The target is a bacterial DNA-binding protein of the MmcQ/YjbR family: MRGAGGMDMEGAAKLALALPEVLGGVGETGYANFDVGGKAMAWSYLARPDPKAARVLVPGVLAVRCAKETKAMLLEAAPERFFTDDHYRTYPAVLVRLEAIEAEELDGLLRGAWKTVAPTAVKKRHPHL

The starting binder is an antibody Fv, numbered sequentially along each chain: VH: QVQLKQSGAELMKPGASVKISCKATGYTFTDYEMEWVKQRPGHGLEWIGEIIPKEGVGNYNEKFKGKATLTADTSSNTAYMQLSSLTSEDSAVYYCARIAPGGGDYALSFAFAFWGQGTSVTVSS VL: DIQLTQSPASLSASVGETVTITCRASGNINGFLAWYQQKQGKSPQLLVYNAKRLADGVPSRFSGSGSGTQYSLKINSLQPEDFGNYYCQHYITFPYTFGGGTKLELK

The two are predicted to dock like this:
Amino acid sequence: MRGAGGMDMEGAAKLALALPEVLGGVGETGYANFDVGGKAMAWSYLARPDPKAARVLVPGVLAVRCAKETKAMLLEAAPERFFTDDHYRTYPAVLVRLEAIEAEELDGLLRGAWKTVAPTAVKKRHPHL
Amino acid sequence: QVQLKQSGAELMKPGASVKISCKATGYTFTDYEMEWVKQRPGHGLEWIGEIIPKEGVGNYNEKFKGKATLTADTSSNTAYMQLSSLTSEDSAVYYCARIAPGGGDYALSFAFAFWGQGTSVTVSS
Amino acid sequence: DIQLTQSPASLSASVGETVTITCRASGNINGFLAWYQQKQGKSPQLLVYNAKRLADGVPSRFSGSGSGTQYSLKINSLQPEDFGNYYCQHYITFPYTFGGGTKLELK
Repeated sequence: MRGAGGMDMEGAAKLALALPEVLGGVGETGYANFDVGGKAMAWSYLARPDPKAARVLVPGVLAVRCAKETKAMLLEAAPERFFTDDHYRTYPAVLVRLEAIEAEELDGLLRGAWKTVAPTAVKKRHPHL
Repeated sequence: QVQLKQSGAELMKPGASVKISCKATGYTFTDYEMEWVKQRPGHGLEWIGEIIPKEGVGNYNEKFKGKATLTADTSSNTAYMQLSSLTSEDSAVYYCARIAPGGGDYALSFAFAFWGQGTSVTVSS
Repeated sequence: DIQLTQSPASLSASVGETVTITCRASGNINGFLAWYQQKQGKSPQLLVYNAKRLADGVPSRFSGSGSGTQYSLKINSLQPEDFGNYYCQHYITFPYTFGGGTKLELK
């Protein structure tokens, strides 16, 4: 039964694009990318389930910039919706399983990503965010 | 800081084999694949293939299957490319490269963010 | 295989000019495109990744654009250190391929 919570990529896009000066979207092939001031704040996850092939888009997963300490806490607290892999091991971003996260929580993570990557000039234009 | 150090220039006779090394420092070697690129004067850049050190798996451009063999030694953090049955067509500069991410403000991508200094291979006629 | 057709093959320009290099893919590469600069005798250096994002340390006079099969690299206010070769490259599927290159010469 699905009735409760969970997001899809179109829902995640609405939350990201509601943030000031965020550009991007979901492309024709399902790949998503969201930027502010030329800096990436969230993007689609590509994995390699077959080591003999190029990476493929993993539907329903969004990478979100976050501080490494926050990432570690999220991975510990909620492994059902937050994960990482070898490529992300030391990178300040967490992988989010959209089907397992509520909109309010994802919105908070996206606001955090925005504050982390937005240029100073952009933040000055939006001091209440 | 990610650094890729390649072995020195090679002068080779036709029909021989050569093995080029690429020693990696500044990151966890088994976390990222290593790419190999050929550059001949007038021919631009060609992707040879990649080695996945954690898996020991190479993925090759079909053009280079049978010519190049990619391996990795995880105990020394070194990737290798062996070129067999050398001809004058194999005279080139060869680069190892690692994909992003590497630091800074990059999003995760698979662009070649870090490059070795190149190894010149010359096959005498 | 996806081929990248890069144009022009060469161009000459003066300091202060704006130049544009194009890269056309034979199939949709969905923004998985990089631009490299290579100066004589040096390794390639990443300028732009994911079509539009500047690599660390790259001056803001460089910009990438495009989507689908059509991509461009623009250099505003050309500087003497910008001469050299420029390559586009895709990484959407195997084999990864490069454009034929553009030689940028200062007048």

The site spans the target's strands around Tyr31 to Leu46, a basic stretch from Arg48 to Arg55, and a loop from Asp86 to Pro92. None of these binders has been made or assayed, so every structure and binding effect is a prediction.

## Step 1: Heavy-chain 59, light-chain 94

What happens with heavy-chain Asn59Asp and light-chain Phe94Leu? The variant is predicted to bind far worse. In the starting design, Asn59 hydrogen-bonds to the backbone of target Pro51, and Phe94 rests on target Ala53 and Ala54. Aspartate lacks the amide's hydrogen-bond donor and leucine offers less surface, but the variant cannot be placed reliably, so the cause is uncertain.

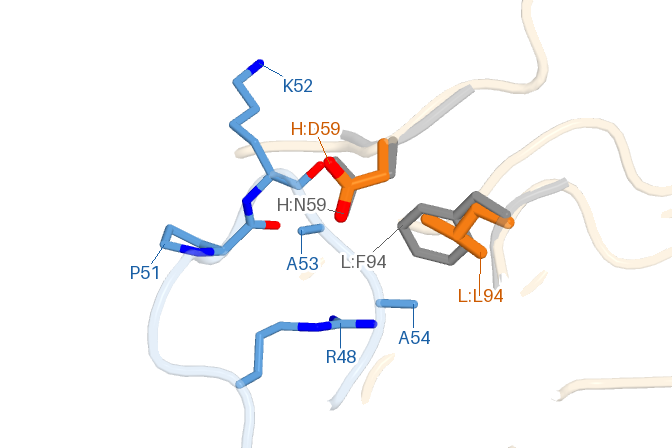
Heavy-chain Asn59Asp and light-chain Phe94Leu are overlaid on the earlier pose near target Pro51 to Ala54, with old side chains gray, new ones orange and the target blue. These views use one predicted model apiece and draw its polar contacts as dashes; the text counts only contacts that most of the models share.

## Step 2: Heavy-chain 108, light-chain 53

How do heavy-chain Leu108Ser and light-chain Arg53Asn fare? Predicted binding is about the same. Serine, like leucine, lies against target Trp43. Asn53 trades a salt bridge with target Asp35 for a hydrogen bond to the Gly38 backbone. The starting design stays.

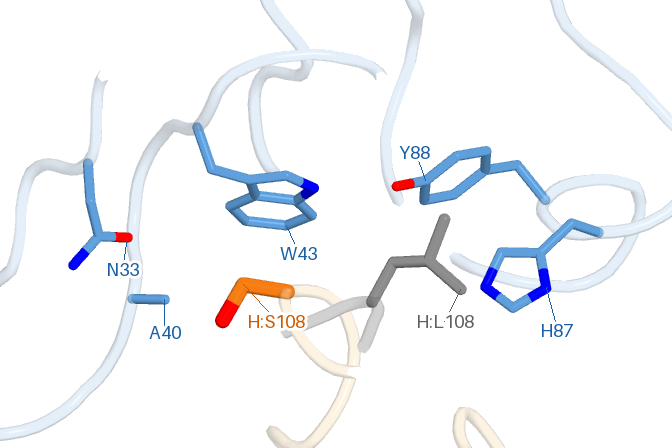
Heavy-chain Leu108Ser is shown with target Trp43, His87 and Tyr88.

## Step 3: Light-chain 53

What does light-chain Arg53Tyr do? It is predicted to bind better and becomes the running best. In place of the salt bridge, this CDR-L2 tyrosine hydrogen-bonds to target Asn33 and Asp35 and lies against Asp35 and Ala40. Light-chain Lys52 now pairs with Asp35, and heavy-chain Asp105 with target Arg65. The ring probably adds packing while its neighbor takes over the charge pairing.

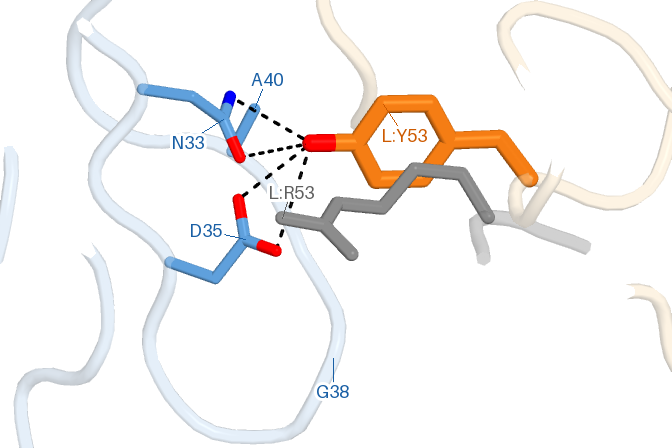
Light-chain Arg53Tyr is shown with target Asn33, Asp35 and Ala40.

## Step 4: Heavy-chain 108, light-chain 53

What about heavy-chain Leu108Val with light-chain Tyr53Phe? Predicted binding hardly changes, and the running best stays. Leu108 now sits against target His87, Tyr88 and Tyr91; valine swaps His87 for Trp43. Phe53 loses the hydroxyl's hydrogen bonds but touches more of the target, suggesting that the ring matters more than the hydroxyl.

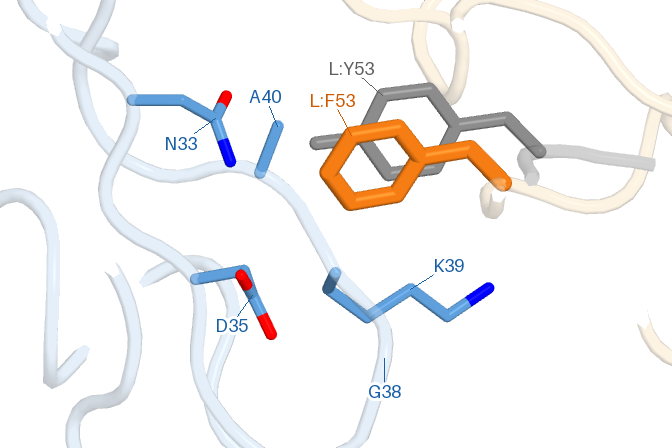
Light-chain Tyr53Phe is shown with target Asn33, Asp35, Gly38 and Ala40.

## Step 5: Heavy-chain 31 and 107

What comes of heavy-chain Asp31Thr and Ala107Pro? The pair is predicted to bind better and is carried forward. Asp31 in CDR-H1 pairs with target Arg89 but sits near the like-charged Asp86. Threonine gives up both attraction and repulsion, and its backbone hydrogen-bonds to target His87. Pro107 adds target Ala40 to alanine's Trp43 contact and may stiffen CDR-H3. Either mutation could account for the gain.

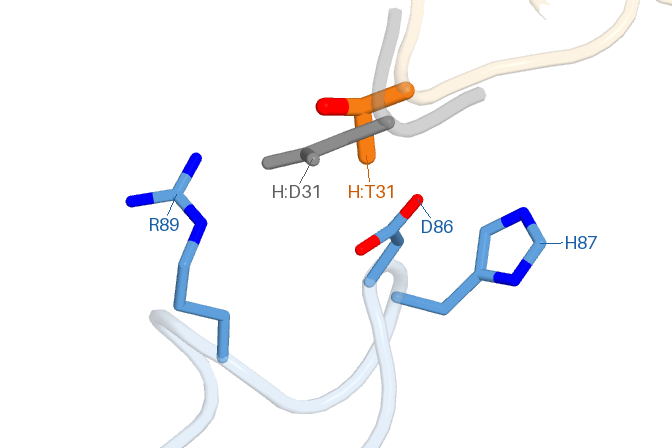
Heavy-chain Asp31Thr is shown with target Asp86, His87 and Arg89.

## Step 6: Heavy-chain 103, light-chain 94

How do heavy-chain Gly103Asn and light-chain Phe94Leu compare? They are predicted to bind worse. Gly103 makes a backbone hydrogen bond to target Tyr91, which asparagine only grazes. Leu94 keeps target Ala54 but loses Ala53. Both losses may contribute.

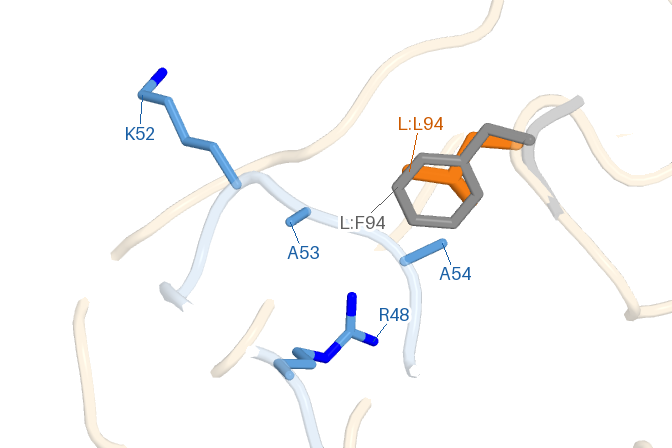
Light-chain Phe94Leu is shown with target Ala53 and Ala54.

## Step 7: Light-chain 50

What follows from light-chain Asn50Tyr? The prediction is far worse binding. Asparagine just brushes target Tyr31, whereas tyrosine presses on Asn33. Heavy-chain Leu108 meanwhile leaves target His87, Tyr88 and Tyr91 for Leu46, so the added bulk seems to disturb the wider fit.

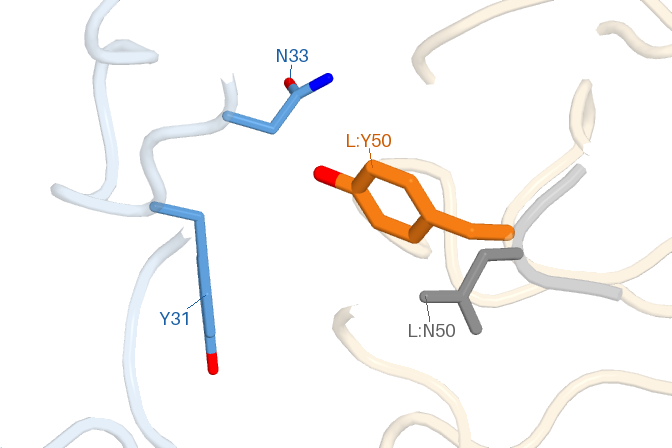
Light-chain Asn50Tyr is shown with target Tyr31 and Asn33.

## Step 8: Heavy-chain 100, light-chain 50

Where do heavy-chain Ala100Thr and light-chain Asn50Asp lead? This variant is predicted to bind better and becomes the running best. Neither new side chain touches the target consistently. Heavy-chain Asp105 gains target Val117, while heavy-chain Thr31 loses Asp86 and Phe110 loses Leu46. These contacts do not explain the gain.

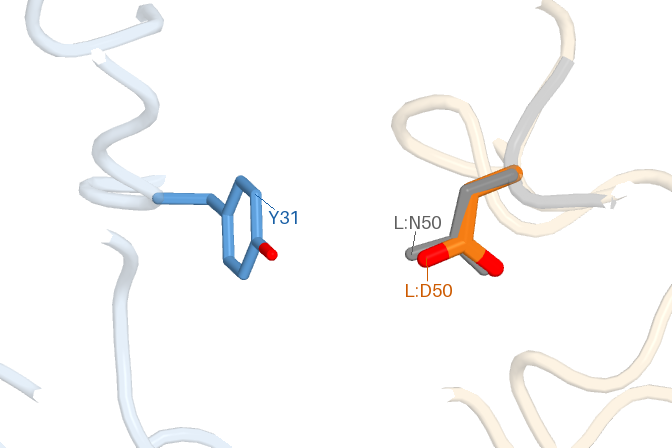
Light-chain Asn50Asp is shown with target Tyr31.

## Step 9: Heavy-chain 110, light-chain 94

What if heavy-chain Phe110Arg joins light-chain Phe94Ile? Binding is predicted to be far worse, and no reliable pose emerges. Phe110 normally lies against target Arg55 and His87, where arginine would plausibly meet repulsion. The ring covering target Ala53 and Ala54 goes too, so the causes cannot be separated.

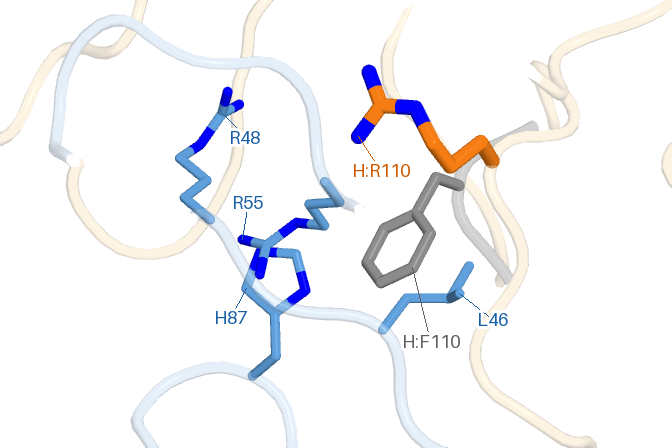
Heavy-chain Phe110Arg is shown with target Arg55 and His87.

## Step 10: Heavy-chain 50 and 104

What do heavy-chain Glu50Trp and Gly104Tyr bring? They are predicted to bind worse. Trp50 touches target Arg48 and Lys52 but forfeits the salt bridge to Arg48. Tyr104 keeps the backbone hydrogen bond to target Arg65 and adds Tyr91 and Pro92, while heavy-chain Thr31 loses His87. The extra packing apparently does not repay the losses.

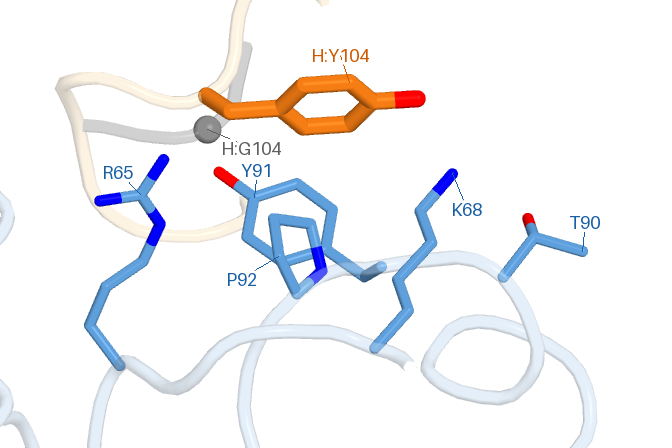
Heavy-chain Gly104Tyr is shown with target Arg65, Tyr91 and Pro92.

## Step 11: Heavy-chain 31 and 110

How does the design respond to heavy-chain Thr31Leu and Phe110Val? Predicted binding gets worse. Leu31 leaves target His87 for the charged Asp86 and Arg89, unlikely partners for a hydrocarbon. Val110 keeps target Arg55 but also loses His87. Heavy-chain Thr100 gains a hydrogen bond to that histidine, but Glu33 loses its own.

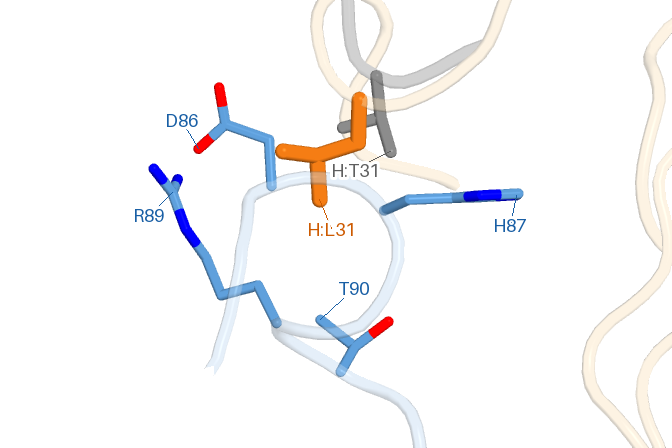
Heavy-chain Thr31Leu is shown with target Asp86, His87 and Arg89.

## Step 12: Heavy-chain 32 and 59

What is the effect of heavy-chain Tyr32Leu and Asn59Leu? The pair is predicted to bind far worse. Leu32 still touches target His87, but neighboring Thr31 lets go of it. Leu59 stays against target Lys52 yet cannot donate asparagine's hydrogen bond to the Pro51 backbone. Both target loops thus lose an anchor, which may explain the drop.

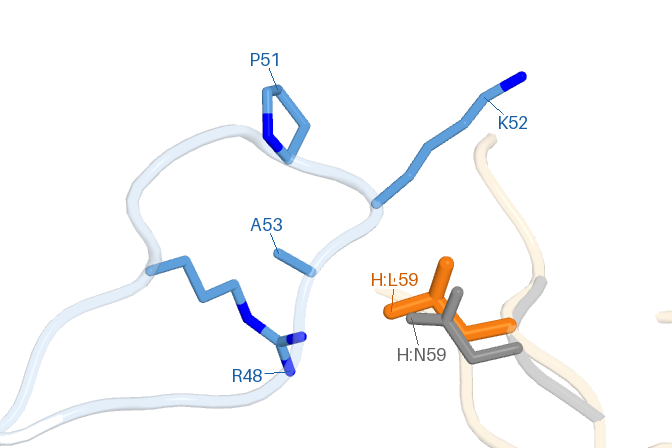
Heavy-chain Asn59Leu is shown with target Pro51 and Lys52.

## Step 13: Heavy-chain 32 and 58

And heavy-chain Tyr32Leu with Gly58Glu? This variant is predicted to bind far worse. Gly58 hardly meets target Lys52, whereas Glu58 makes a backbone hydrogen bond to it. Leu32 keeps target His87, but Thr31 again loses it. The repetition casts suspicion on Tyr32Leu, although it never appears alone.

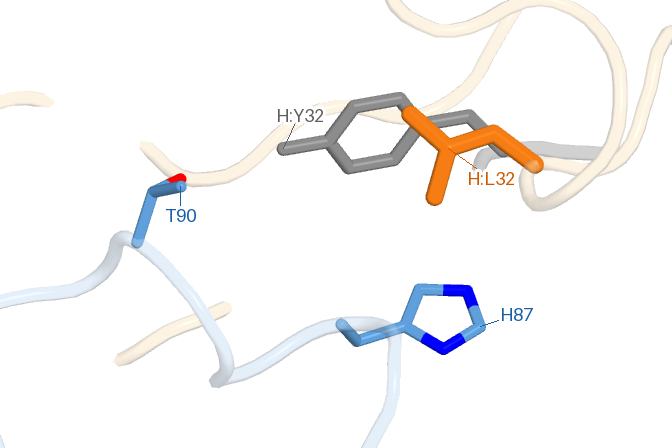
Heavy-chain Tyr32Leu is shown with target His87 and Thr90.

## Step 14: Heavy-chain 108

What does heavy-chain Leu108Asp do? Far worse binding is predicted. Leucine nestles against target His87, Tyr88 and Tyr91, and aspartate retains only Tyr88. Since variants with serine or valine here held level, the likely problem is a charge stripped of water among aromatic rings, more than reduced size.

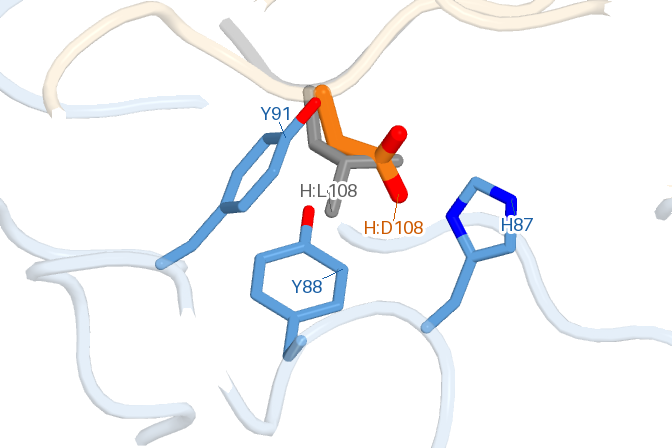
Heavy-chain Leu108Asp is shown with target His87, Tyr88 and Tyr91.

## Step 15: Heavy-chain 50 and 104

What results from heavy-chain Glu50Lys and Gly104Pro? Together they are predicted to bind far worse. Lys50 replaces the salt bridge with a positive charge beside target Arg48 and Arg55. Pro104 preserves the backbone bond to target Arg65, while heavy-chain Thr31 and Tyr32 lose His87. Repulsion is a likely cause, though proline may also strain the loop.

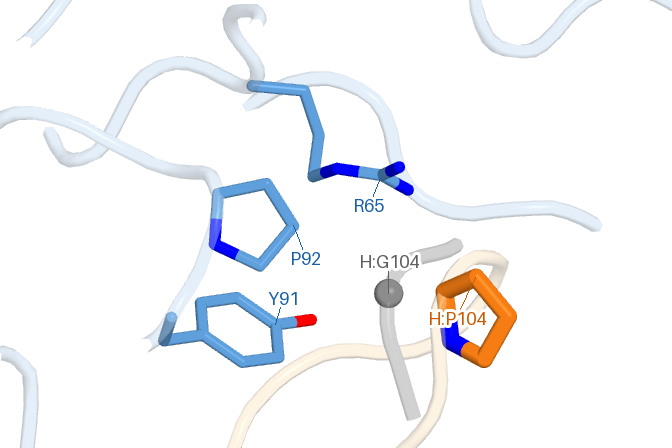
Heavy-chain Gly104Pro is shown with target Arg65, Tyr91 and Pro92.

## Step 16: Heavy-chain 107 and 108

How do heavy-chain Pro107Tyr and Leu108Ile turn out? They are predicted to bind worse. Tyr107 keeps target Ala40 and Trp43 and adds a backbone bond to Tyr91, but Ile108 loses His87. Heavy-chain Asp105 also loses target Ala40, Arg65 and Val117, suggesting that CDR-H3 shifts.

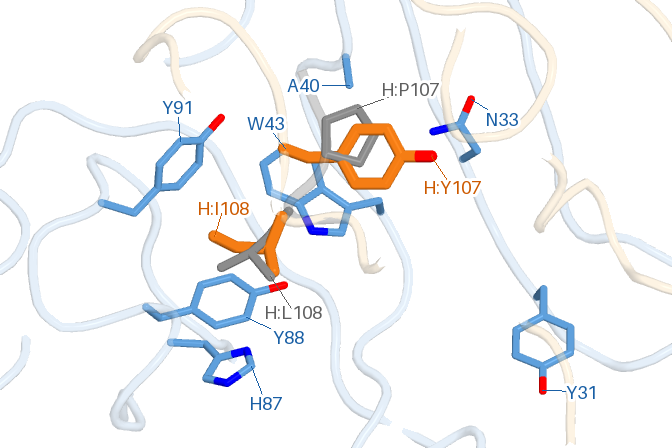
Heavy-chain Pro107Tyr and Leu108Ile are shown with target Ala40, Trp43, His87, Tyr88 and Tyr91.

## The resulting design

The best design overall comes from step 8 and is predicted to bind far better than the start, with a confidently modelled interface. It carries heavy-chain Asp31Thr, Ala100Thr and Ala107Pro, and light-chain Asn50Asp and Arg53Tyr.

Its sequence is: VH: QVQLKQSGAELMKPGASVKISCKATGYTFTTYEMEWVKQRPGHGLEWIGEIIPKEGVGNYNEKFKGKATLTADTSSNTAYMQLSSLTSEDSAVYYCARITPGGGDYPLSFAFAFWGQGTSVTVSS VL: DIQLTQSPASLSASVGETVTITCRASGNINGFLAWYQQKQGKSPQLLVYDAKYLADGVPSRFSGSGSGTQYSLKINSLQPEDFGNYYCQHYITFPYTFGGGTKLELK

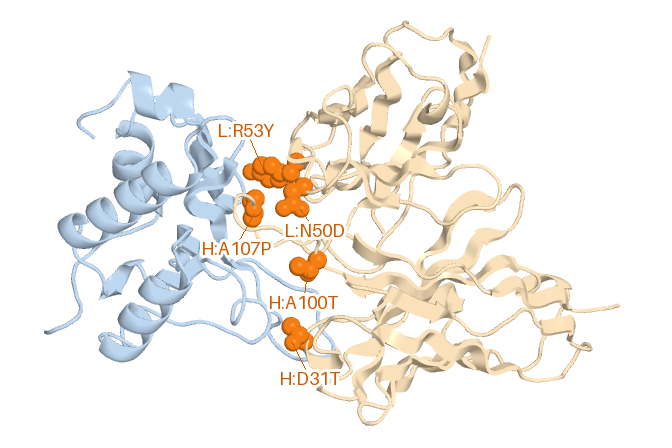
The final complex shows the target in pale blue, the binder in pale orange and the changed side chains as orange spheres.

## What this target wants

The predictions favor acidic partners for the target's arginines: heavy-chain Glu33 and Glu50 at Arg48 and Arg55, and Asp105 at Arg65. They favor surrounding target His87 with heavy-chain Thr31, aromatic Tyr32 and Phe110, and an uncharged residue at 108, where leucine also meets target Tyr88 and Tyr91. Heavy-chain Asn59 supplies a donor for the target's Pro51 backbone, and compact Pro107 fits against its Ala40 and Trp43.

On the light chain, they favor an aromatic ring at 53 over target Asp35, a small polar residue at 50, and phenylalanine at 94 over target Ala53 and Ala54.

The clearest things to avoid are tyrosine at light-chain 50 and aspartate at heavy-chain 108. Positive charge at heavy-chain 50 or 110, leucine at heavy-chain 32, and replacing heavy-chain Asn59 or light-chain Phe94 also look unfavorable, though that evidence comes only from paired mutations.